The starting design was an antibody Fv set against an energy transducer TonB family protein from Enterobacterales, possibly a single domain of it.

Target sequence: MADWNSQLLAHLSRYKRYPAQAVRQRLQGVAQIRVTLDRTGNVLAVSLASSSGVMPLDKESVTLPQRAQPLPAPPAEVIGDNAQLTITIPISFDLREARR

Starting Fv: VH: DVQLQESGPSLVKPSQTLSLTCSVTGDSVRVDGWSWIRKFPGNRLEYMGFVNPLGLPLYNPSLKSRISITRDTSKNQYYLDLNSVTTEDTATYYCANTDQSYWGQGTLVTVSA VL: DIVLTQSPATLSVTPGNSVSLSCRASQSVEDFLHWYQQKSHESPRLLIKYVSETVSGIPSRFSGSGSGTDFTLSINSVETEDFGMYFCQQAWEYPLTFGGGTKLEIK

The predicted pose of the binder on its target:
Amino acid sequence: MADWNSQLLAHLSRYKRYPAQAVRQRLQGVAQIRVTLDRTGNVLAVSLASSSGVMPLDKESVTLPQRAQPLPAPPAEVIGDNAQLTITIPISFDLREARR
Amino acid sequence: DVQLQESGPSLVKPSQTLSLTCSVTGDSVRVDGWSWIRKFPGNRLEYMGFVNPLGLPLYNPSLKSRISITRDTSKNQYYLDLNSVTTEDTATYYCANTDQSYWGQGTLVTVSA
Amino acid sequence: DIVLTQSPATLSVTPGNSVSLSCRASQSVEDFLHWYQQKSHESPRLLIKYVSETVSGIPSRFSGSGSGTDFTLSINSVETEDFGMYFCQQAWEYPLTFGGGTKLEIK
Repeated sequence: MADWNSQLLAHLSRYKRYPAQAVRQRLQGVAQIRVTLDRTGNVLAVSLASSSGVMPLDKESVTLPQRAQPLPAPPAEVIGDNAQLTITIPISFDLREARR
Repeated sequence: DVQLQESGPSLVKPSQTLSLTCSVTGDSVRVDGWSWIRKFPGNRLEYMGFVNPLGLPLYNPSLKSRISITRDTSKNQYYLDLNSVTTEDTATYYCANTDQSYWGQGTLVTVSA
Repeated sequence: DIVLTQSPATLSVTPGNSVSLSCRASQSVEDFLHWYQQKSHESPRLLIKYVSETVSGIPSRFSGSGSGTDFTLSINSVETEDFGMYFCQQAWEYPLTFGGGTKLEIK
């Protein structure tokens, strides 16, 4: 579980795009997204569980998982016999990462 | 289901501070951002600013020295203070969530001597 | 600030006919363009988000199209309940800005 969560966050971080207009306006935040994926990491659904308060950041957060699919496949001990898994993921936008 | 309700004075004198409250019921205020928007006579809408889920505000630069948006999470409320009003601040004031999928009913505030 | 110009200012239509409302942005807003309806003495109601995404509870006769700087709200077979004001809004940059509105009225 902990290793898969770290792998998932690292994977999403590689595909995340900090919206240029948000960088210009120095807007930061954290969105929480609810992602449903299958056993192979294909994204079946994404919704916003908690807003960052900034619409461009929220839009990037909900579009990111589909752009980054397939996600790391969930381990058997996590998904069990289920065909799909729904998880909540924080997507963070910090201006220090935009400078790098 | 989320519901928003503005409350406050309907008449404010020039140079005073306009203070409004938005009461939120239904879902928690901690999961969204909260905005103030006003509609002037003549159907012009103006976005005034927001306070985000972390309590950090962002203001329309046209209002920045006069406006304050704050919240009280224990009361599930957030507030607008607009200082030094003039008759040009006469408008219907709305509260709304981040994506404006929920709006209050609006409250008309008249600024008049 | 990003200026949104709506045209026409007033659109007279006989119920049953279809109409298109225009919104033009002073710079690209990509797909960060939303549409609202406001009837007399009511609050604005979100109709379409992100140019063309449907909103739960909104009749399917409402649809949106466009990108960048040129956007259209279409209403197929206008009903009497559709008369009122329509506003576009950009969510690309803060402060968020609204168009001046189009009044849809009975012909």

Binder residues are marked HC (heavy chain) or LC (light chain), and unmarked residues are the target's. Numbering is sequential along each chain. All structures and outcomes came from computing and comparing predicted interfaces, and none was measured.

The heavy chain lay along a target loop, with HC V31 making a backbone hydrogen bond to S51, HC P53 against S52 and HC T98 against G53. HC D99, LC H34 and LC A91 surrounded M55, while LC F32 covered P56 and K59. LC Y50 also leaned on K59, which formed a salt bridge with LC D31. In CDR-L3, LC W92 rested on Q21, LC E93 paired with R24, and LC Y94 reached from Q25 to M55.

## HC N52D

Carrying HC N52D, the predicted complex appeared far less stable than the starting one. The CDR-H2 asparagine had only grazed S52 and G53, and the variant could not be placed reliably. A charge beside that loop's backbone carbonyls may have been costly.

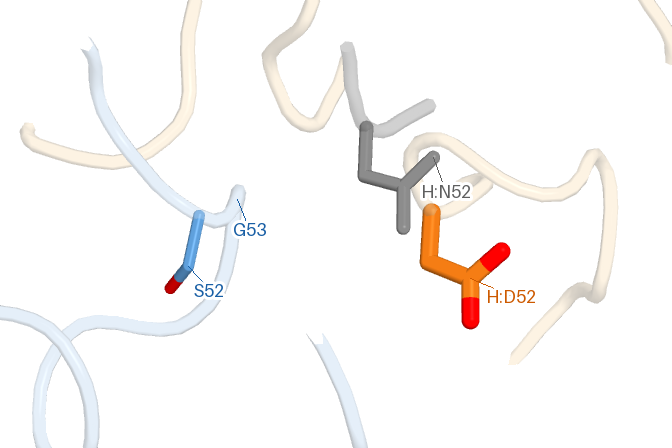
HC N52D near target S52 and G53, with the old side chain gray, the new one orange and target residues blue. In every panel, a dashed line is a polar contact in that particular model; the description keeps to bonds found in a majority of the models.

## HC G33S/Q100H

The model suggested that HC G33S/Q100H loosened binding relative to the start. Where glycine had hardly reached the target, the CDR-H1 serine hydrogen-bonded to the backbone of S51 and G53. The histidine, like the glutamine, only brushed M55. Other contacts formed nearby, but the HC V31 bond to S51 and the HC P53 packing went. Extra hydrogen bonds did not guarantee a gain.

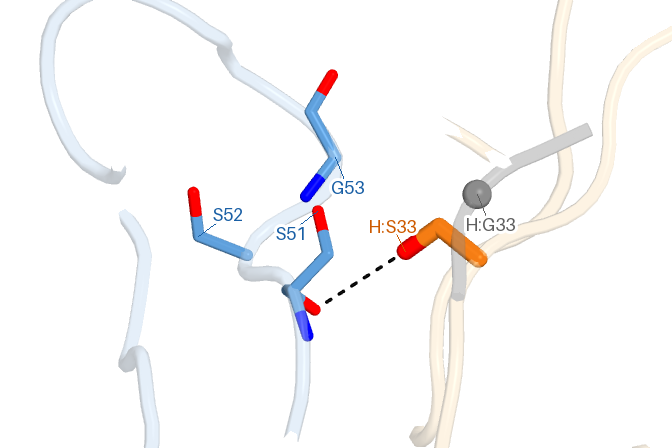
HC G33S beside target S51, S52 and G53.

## HC V31S/G33S

HC V31S/G33S was tried next, and modeled binding dropped. HC S33 made the same bonds as before, while the backbone at HC position 31 switched from S51 to S50. HC P53 left S52, and LC Y94 lost its bond to M55. These losses may have outweighed the gains, though neither substitution was tested alone.

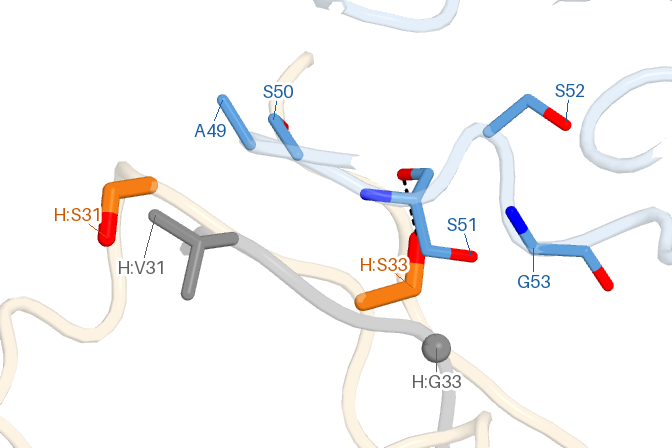
HC V31S/G33S along target residues A49 to G53.

## HC T98V and LC L96E

With HC T98V and LC L96E, binding was predicted to be much poorer. The threonine had rested on G53 and the leucine lay just within reach of M55; the variant had no dependable pose. Burying a carboxylate near methionine is a plausible cause, but the lost threonine hydroxyl could also have mattered.

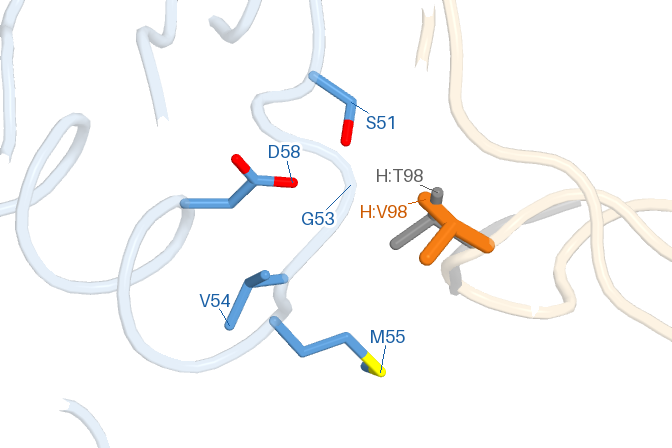
HC T98V laid onto the earlier pose, near target G53, V54 and M55.

## LC Y94D

The complex carrying LC Y94D appeared far less stable in the model. Tyrosine had covered L27 and V54 and hydrogen-bonded to Q25 and M55. No convincing arrangement emerged with aspartate, which was probably too short and polar to replace it.

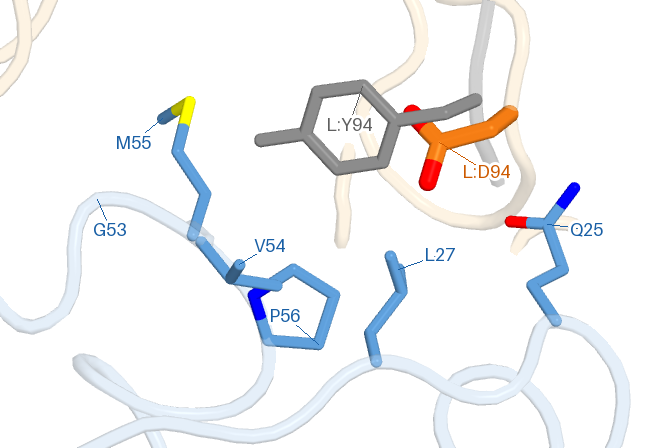
LC Y94D laid onto the earlier pose, with target Q25, L27, V54 and M55.

## HC P53T and LC D31E

Modeling suggested that HC P53T with LC D31E weakened binding. Threonine kept the packing on S52 and added a bond to its backbone, but the longer glutamate scarcely met K59, giving up the salt bridge. The heavy chain gained contacts while CDR-L3 lost packing on Q25 and V54, apparently a poor exchange.

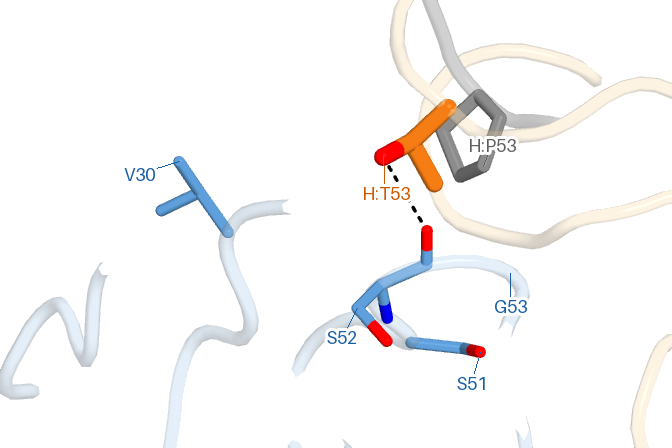
HC P53T near target S51, S52 and G53.

## HC D32P

On trying HC D32P, predicted binding fell sharply. Proline packed against S51, which aspartate had only skimmed, but the neighboring HC V31 backbone bond disappeared, as did the LC Y94 contacts with V54 and M55. Proline restricts the backbone and lacks an amide hydrogen, so it may have distorted CDR-H1.

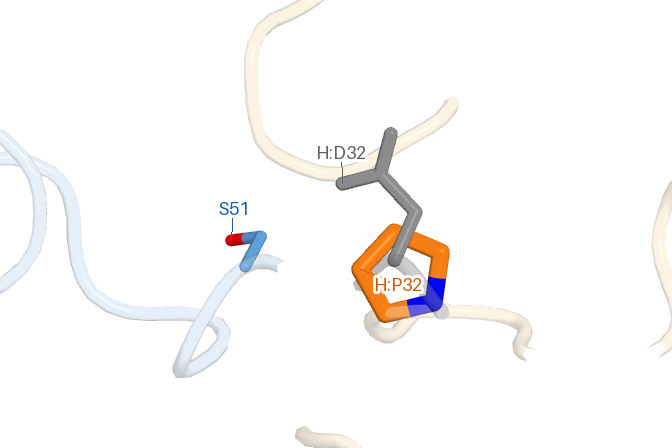
HC D32P beside target S51.

## HC D32S

With HC D32S, binding was expected to be much poorer than at the start, and the pose was left uncertain. The aspartate's marginal contact with S51 did not explain so large an effect; perhaps it helped shape its own loop.

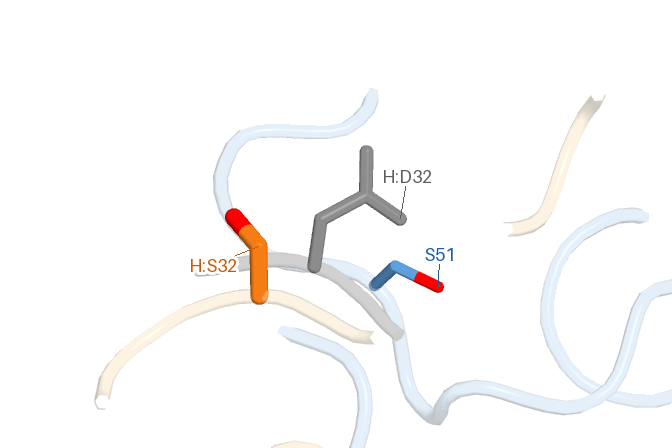
HC D32S laid onto the earlier pose, beside target S51.

## HC D99I and LC F32L

Carrying HC D99I and LC F32L, the computed complex appeared less stable. Isoleucine kept M55 and also reached S51, and leucine still covered P56 and K59. However, the HC V31 bond was lost, along with HC T98 packing on G53 and LC E93 packing on Q25, so the cost may have been indirect.

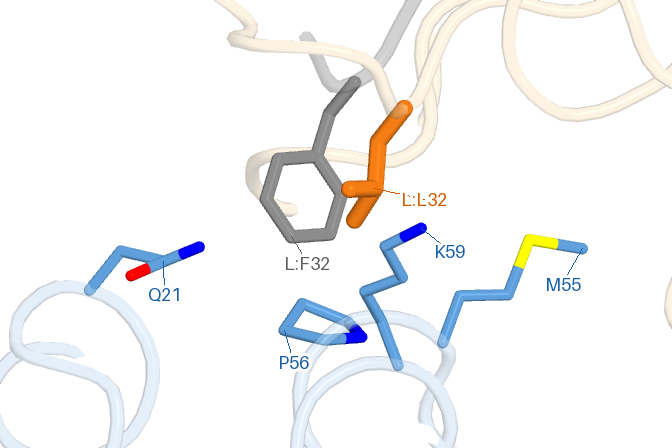
LC F32L with target M55, P56 and K59.

## LC Y94F

The model indicated that LC Y94F greatly loosened binding, and it offered no trustworthy pose. Phenylalanine retained the ring that had covered L27 and V54 and lacked only the hydroxyl. Together with the aspartate result, this suggested that the tyrosine's hydrogen bond to the M55 backbone helped seat the starting design.

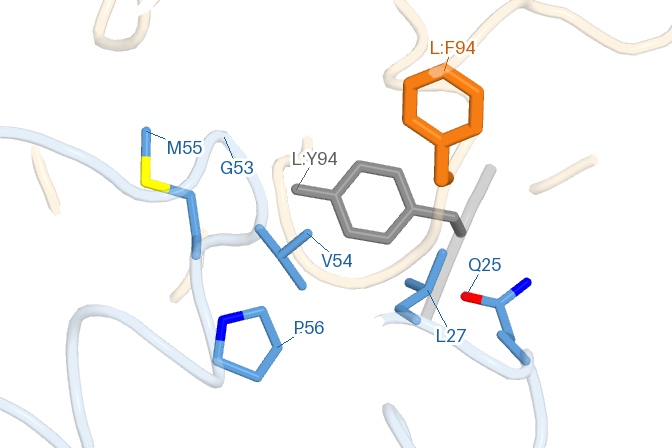
LC Y94F among target Q25, L27, V54 and M55.

## HC G33S and LC W92N

HC G33S was tried with LC W92N, and predicted binding rose. The serine again bonded to the S51 and G53 backbone, now also packing on S51. Asparagine kept tryptophan's contact with Q21 and added a hydrogen bond, as suits a pair of amides. HC D32 bonded to S51 and HC F50 met G53, while losses included the LC D31 salt bridge.

Since HC G33S had appeared in two weaker variants, its partner probably mattered, but neither was isolated. This variant became the current lead.

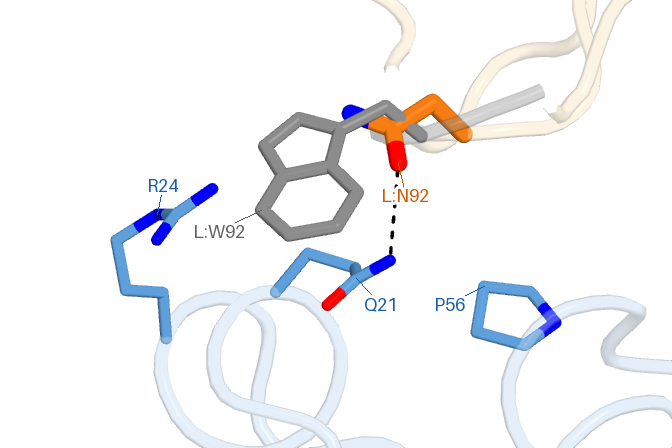
LC W92N near target Q21, R24 and P56.

## LC A91V

With LC A91V added, binding was predicted to be better than the current lead's. Both side chains touched M55, but valine's extra methyl groups probably filled the space around it more snugly. HC T98 gained contact with M55 as LC H34 lost it. The substitution was kept.

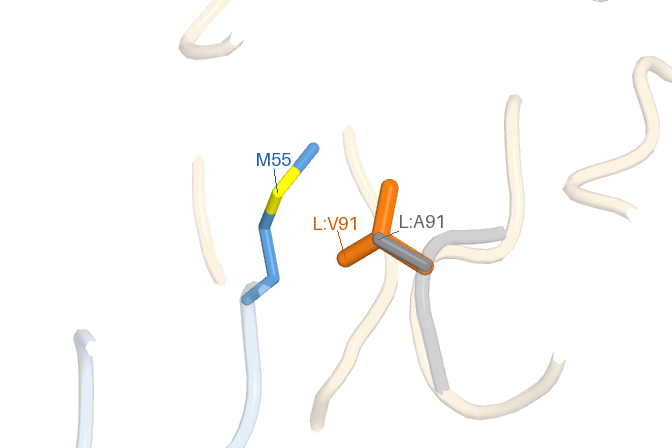
LC A91V beside target M55.

## HC P53S and LC N92D

Carrying HC P53S and LC N92D, the modeled complex appeared less stable than the current lead. The proline by now only grazed S50 and S51, and serine made no consistent contact. Aspartate preserved the bond to Q21. The contacts did not explain the decline; a floppier CDR-H2 or the added charge could have.

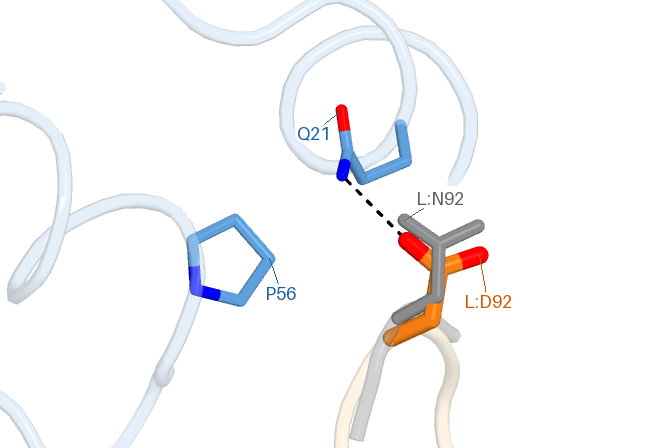
LC N92D with target Q21 and P56.

## HC D32N

The model suggested that HC D32N left binding about unchanged. Asparagine kept the bond to the S51 backbone and added packing on S50, with further contacts from HC T98 and LC Y94. In this background, aspartate's shape and hydrogen bonding seemed to matter more than its charge. The substitution was not carried forward.

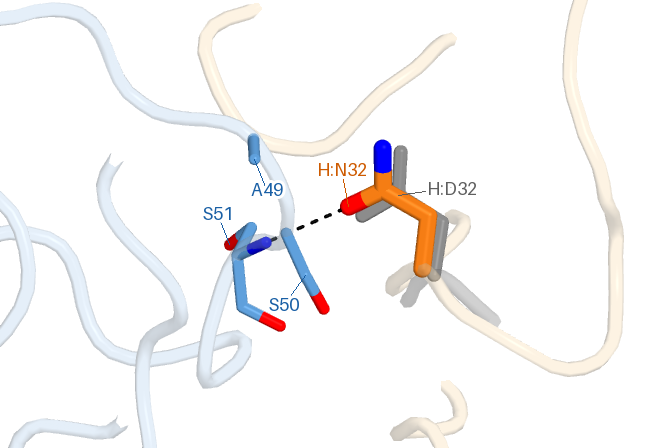
HC D32N alongside target A49, S50 and S51.

## HC V31N and LC Y50K

When HC V31N and LC Y50K were tried, computed binding dropped steeply. The valine's backbone had bonded to S50 and the tyrosine had lain against K59; the variant found no well-defined position. Repulsion between the two lysines is a reasonable guess, although HC V31N may have contributed.

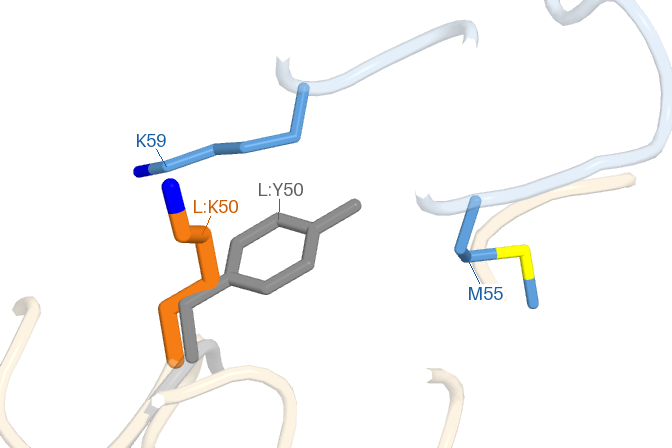
LC Y50K laid onto the earlier pose, near target M55 and K59.

## HC V31S and LC L96Y

With HC V31S and LC L96Y, binding was expected to be better than the current lead's. Serine retained the backbone bond to S50. Where leucine had barely reached M55, tyrosine packed against it and hydrogen-bonded to the backbone of G53 and M55. HC T98 lost its M55 contact and LC Y94 its bond to G53. The new contacts pointed toward the tyrosine, but it was not tested alone. Both substitutions were kept.

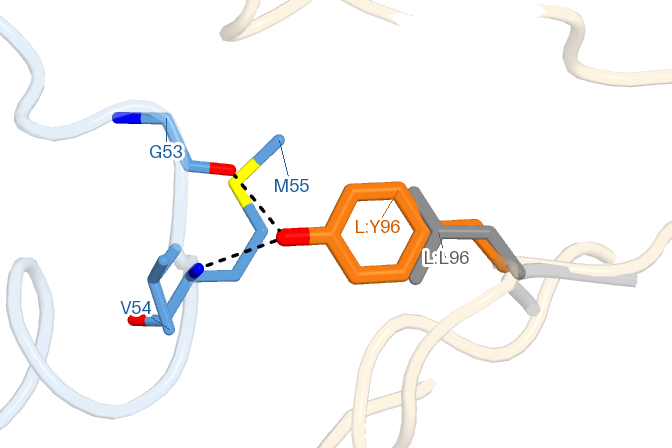
LC L96Y with target G53, V54 and M55.

## HC S33W

Carrying HC S33W, the predicted complex appeared far less stable than the current lead, and its geometry was unresolved. Serine had fitted closely against the target, bonding to S51 and G53. Tryptophan removed that hydroxyl and was probably too bulky for a site that had accommodated glycine and serine.

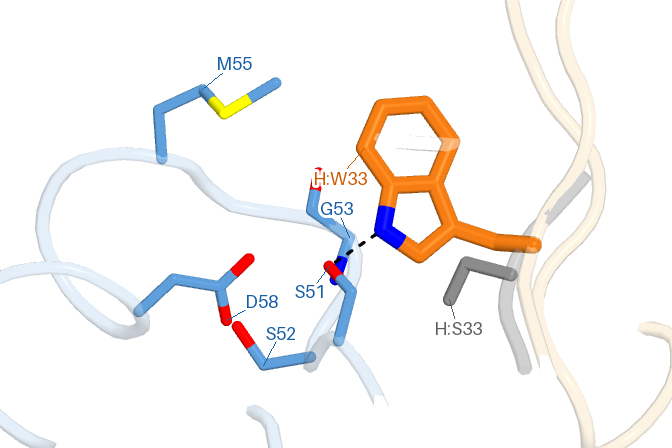
HC S33W laid onto the earlier pose, near target S51, G53 and M55.

## What the target wants

The best design carried HC V31S/G33S and LC A91V/W92N/L96Y. It was predicted to bind far better than the start, with a confidently modeled interface.

Final Fv: VH: DVQLQESGPSLVKPSQTLSLTCSVTGDSVRSDSWSWIRKFPGNRLEYMGFVNPLGLPLYNPSLKSRISITRDTSKNQYYLDLNSVTTEDTATYYCANTDQSYWGQGTLVTVSA VL: DIVLTQSPATLSVTPGNSVSLSCRASQSVEDFLHWYQQKSHESPRLLIKYVSETVSGIPSRFSGSGSGTDFTLSINSVETEDFGMYFCQQVNEYPYTFGGGTKLEIK

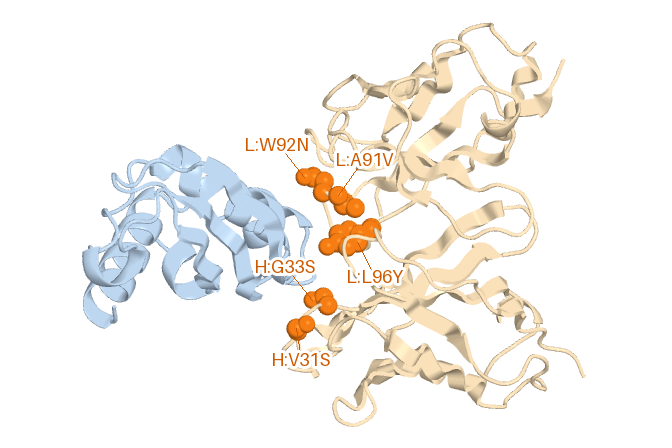
The whole final complex, with the target pale blue, the binder pale orange and side chains that differ from the start as orange spheres.

The predictions favored a binder that hydrogen-bonds along S50 to G53 and encloses M55. On the heavy chain, that meant a small side chain at position 33, serine in the best design, and aspartate or asparagine at 32. On the light chain, it meant valine at 91 against M55 and tyrosine at 94 and 96, offering both a ring and a hydroxyl. Around this core, LC N92 gave Q21 a neutral amide partner, LC E93 paired with R24, and K59 met the rings of LC F32 and LC Y50 and the carboxylate of LC E53.

The predictions disfavored bulk at HC 33, proline or serine at HC 32, aspartate at HC 52, and either replacement of LC Y94. Less certainly, because the substitutions came in pairs, they also argued against an acid at LC 96 beside M55 and a positive charge facing K59.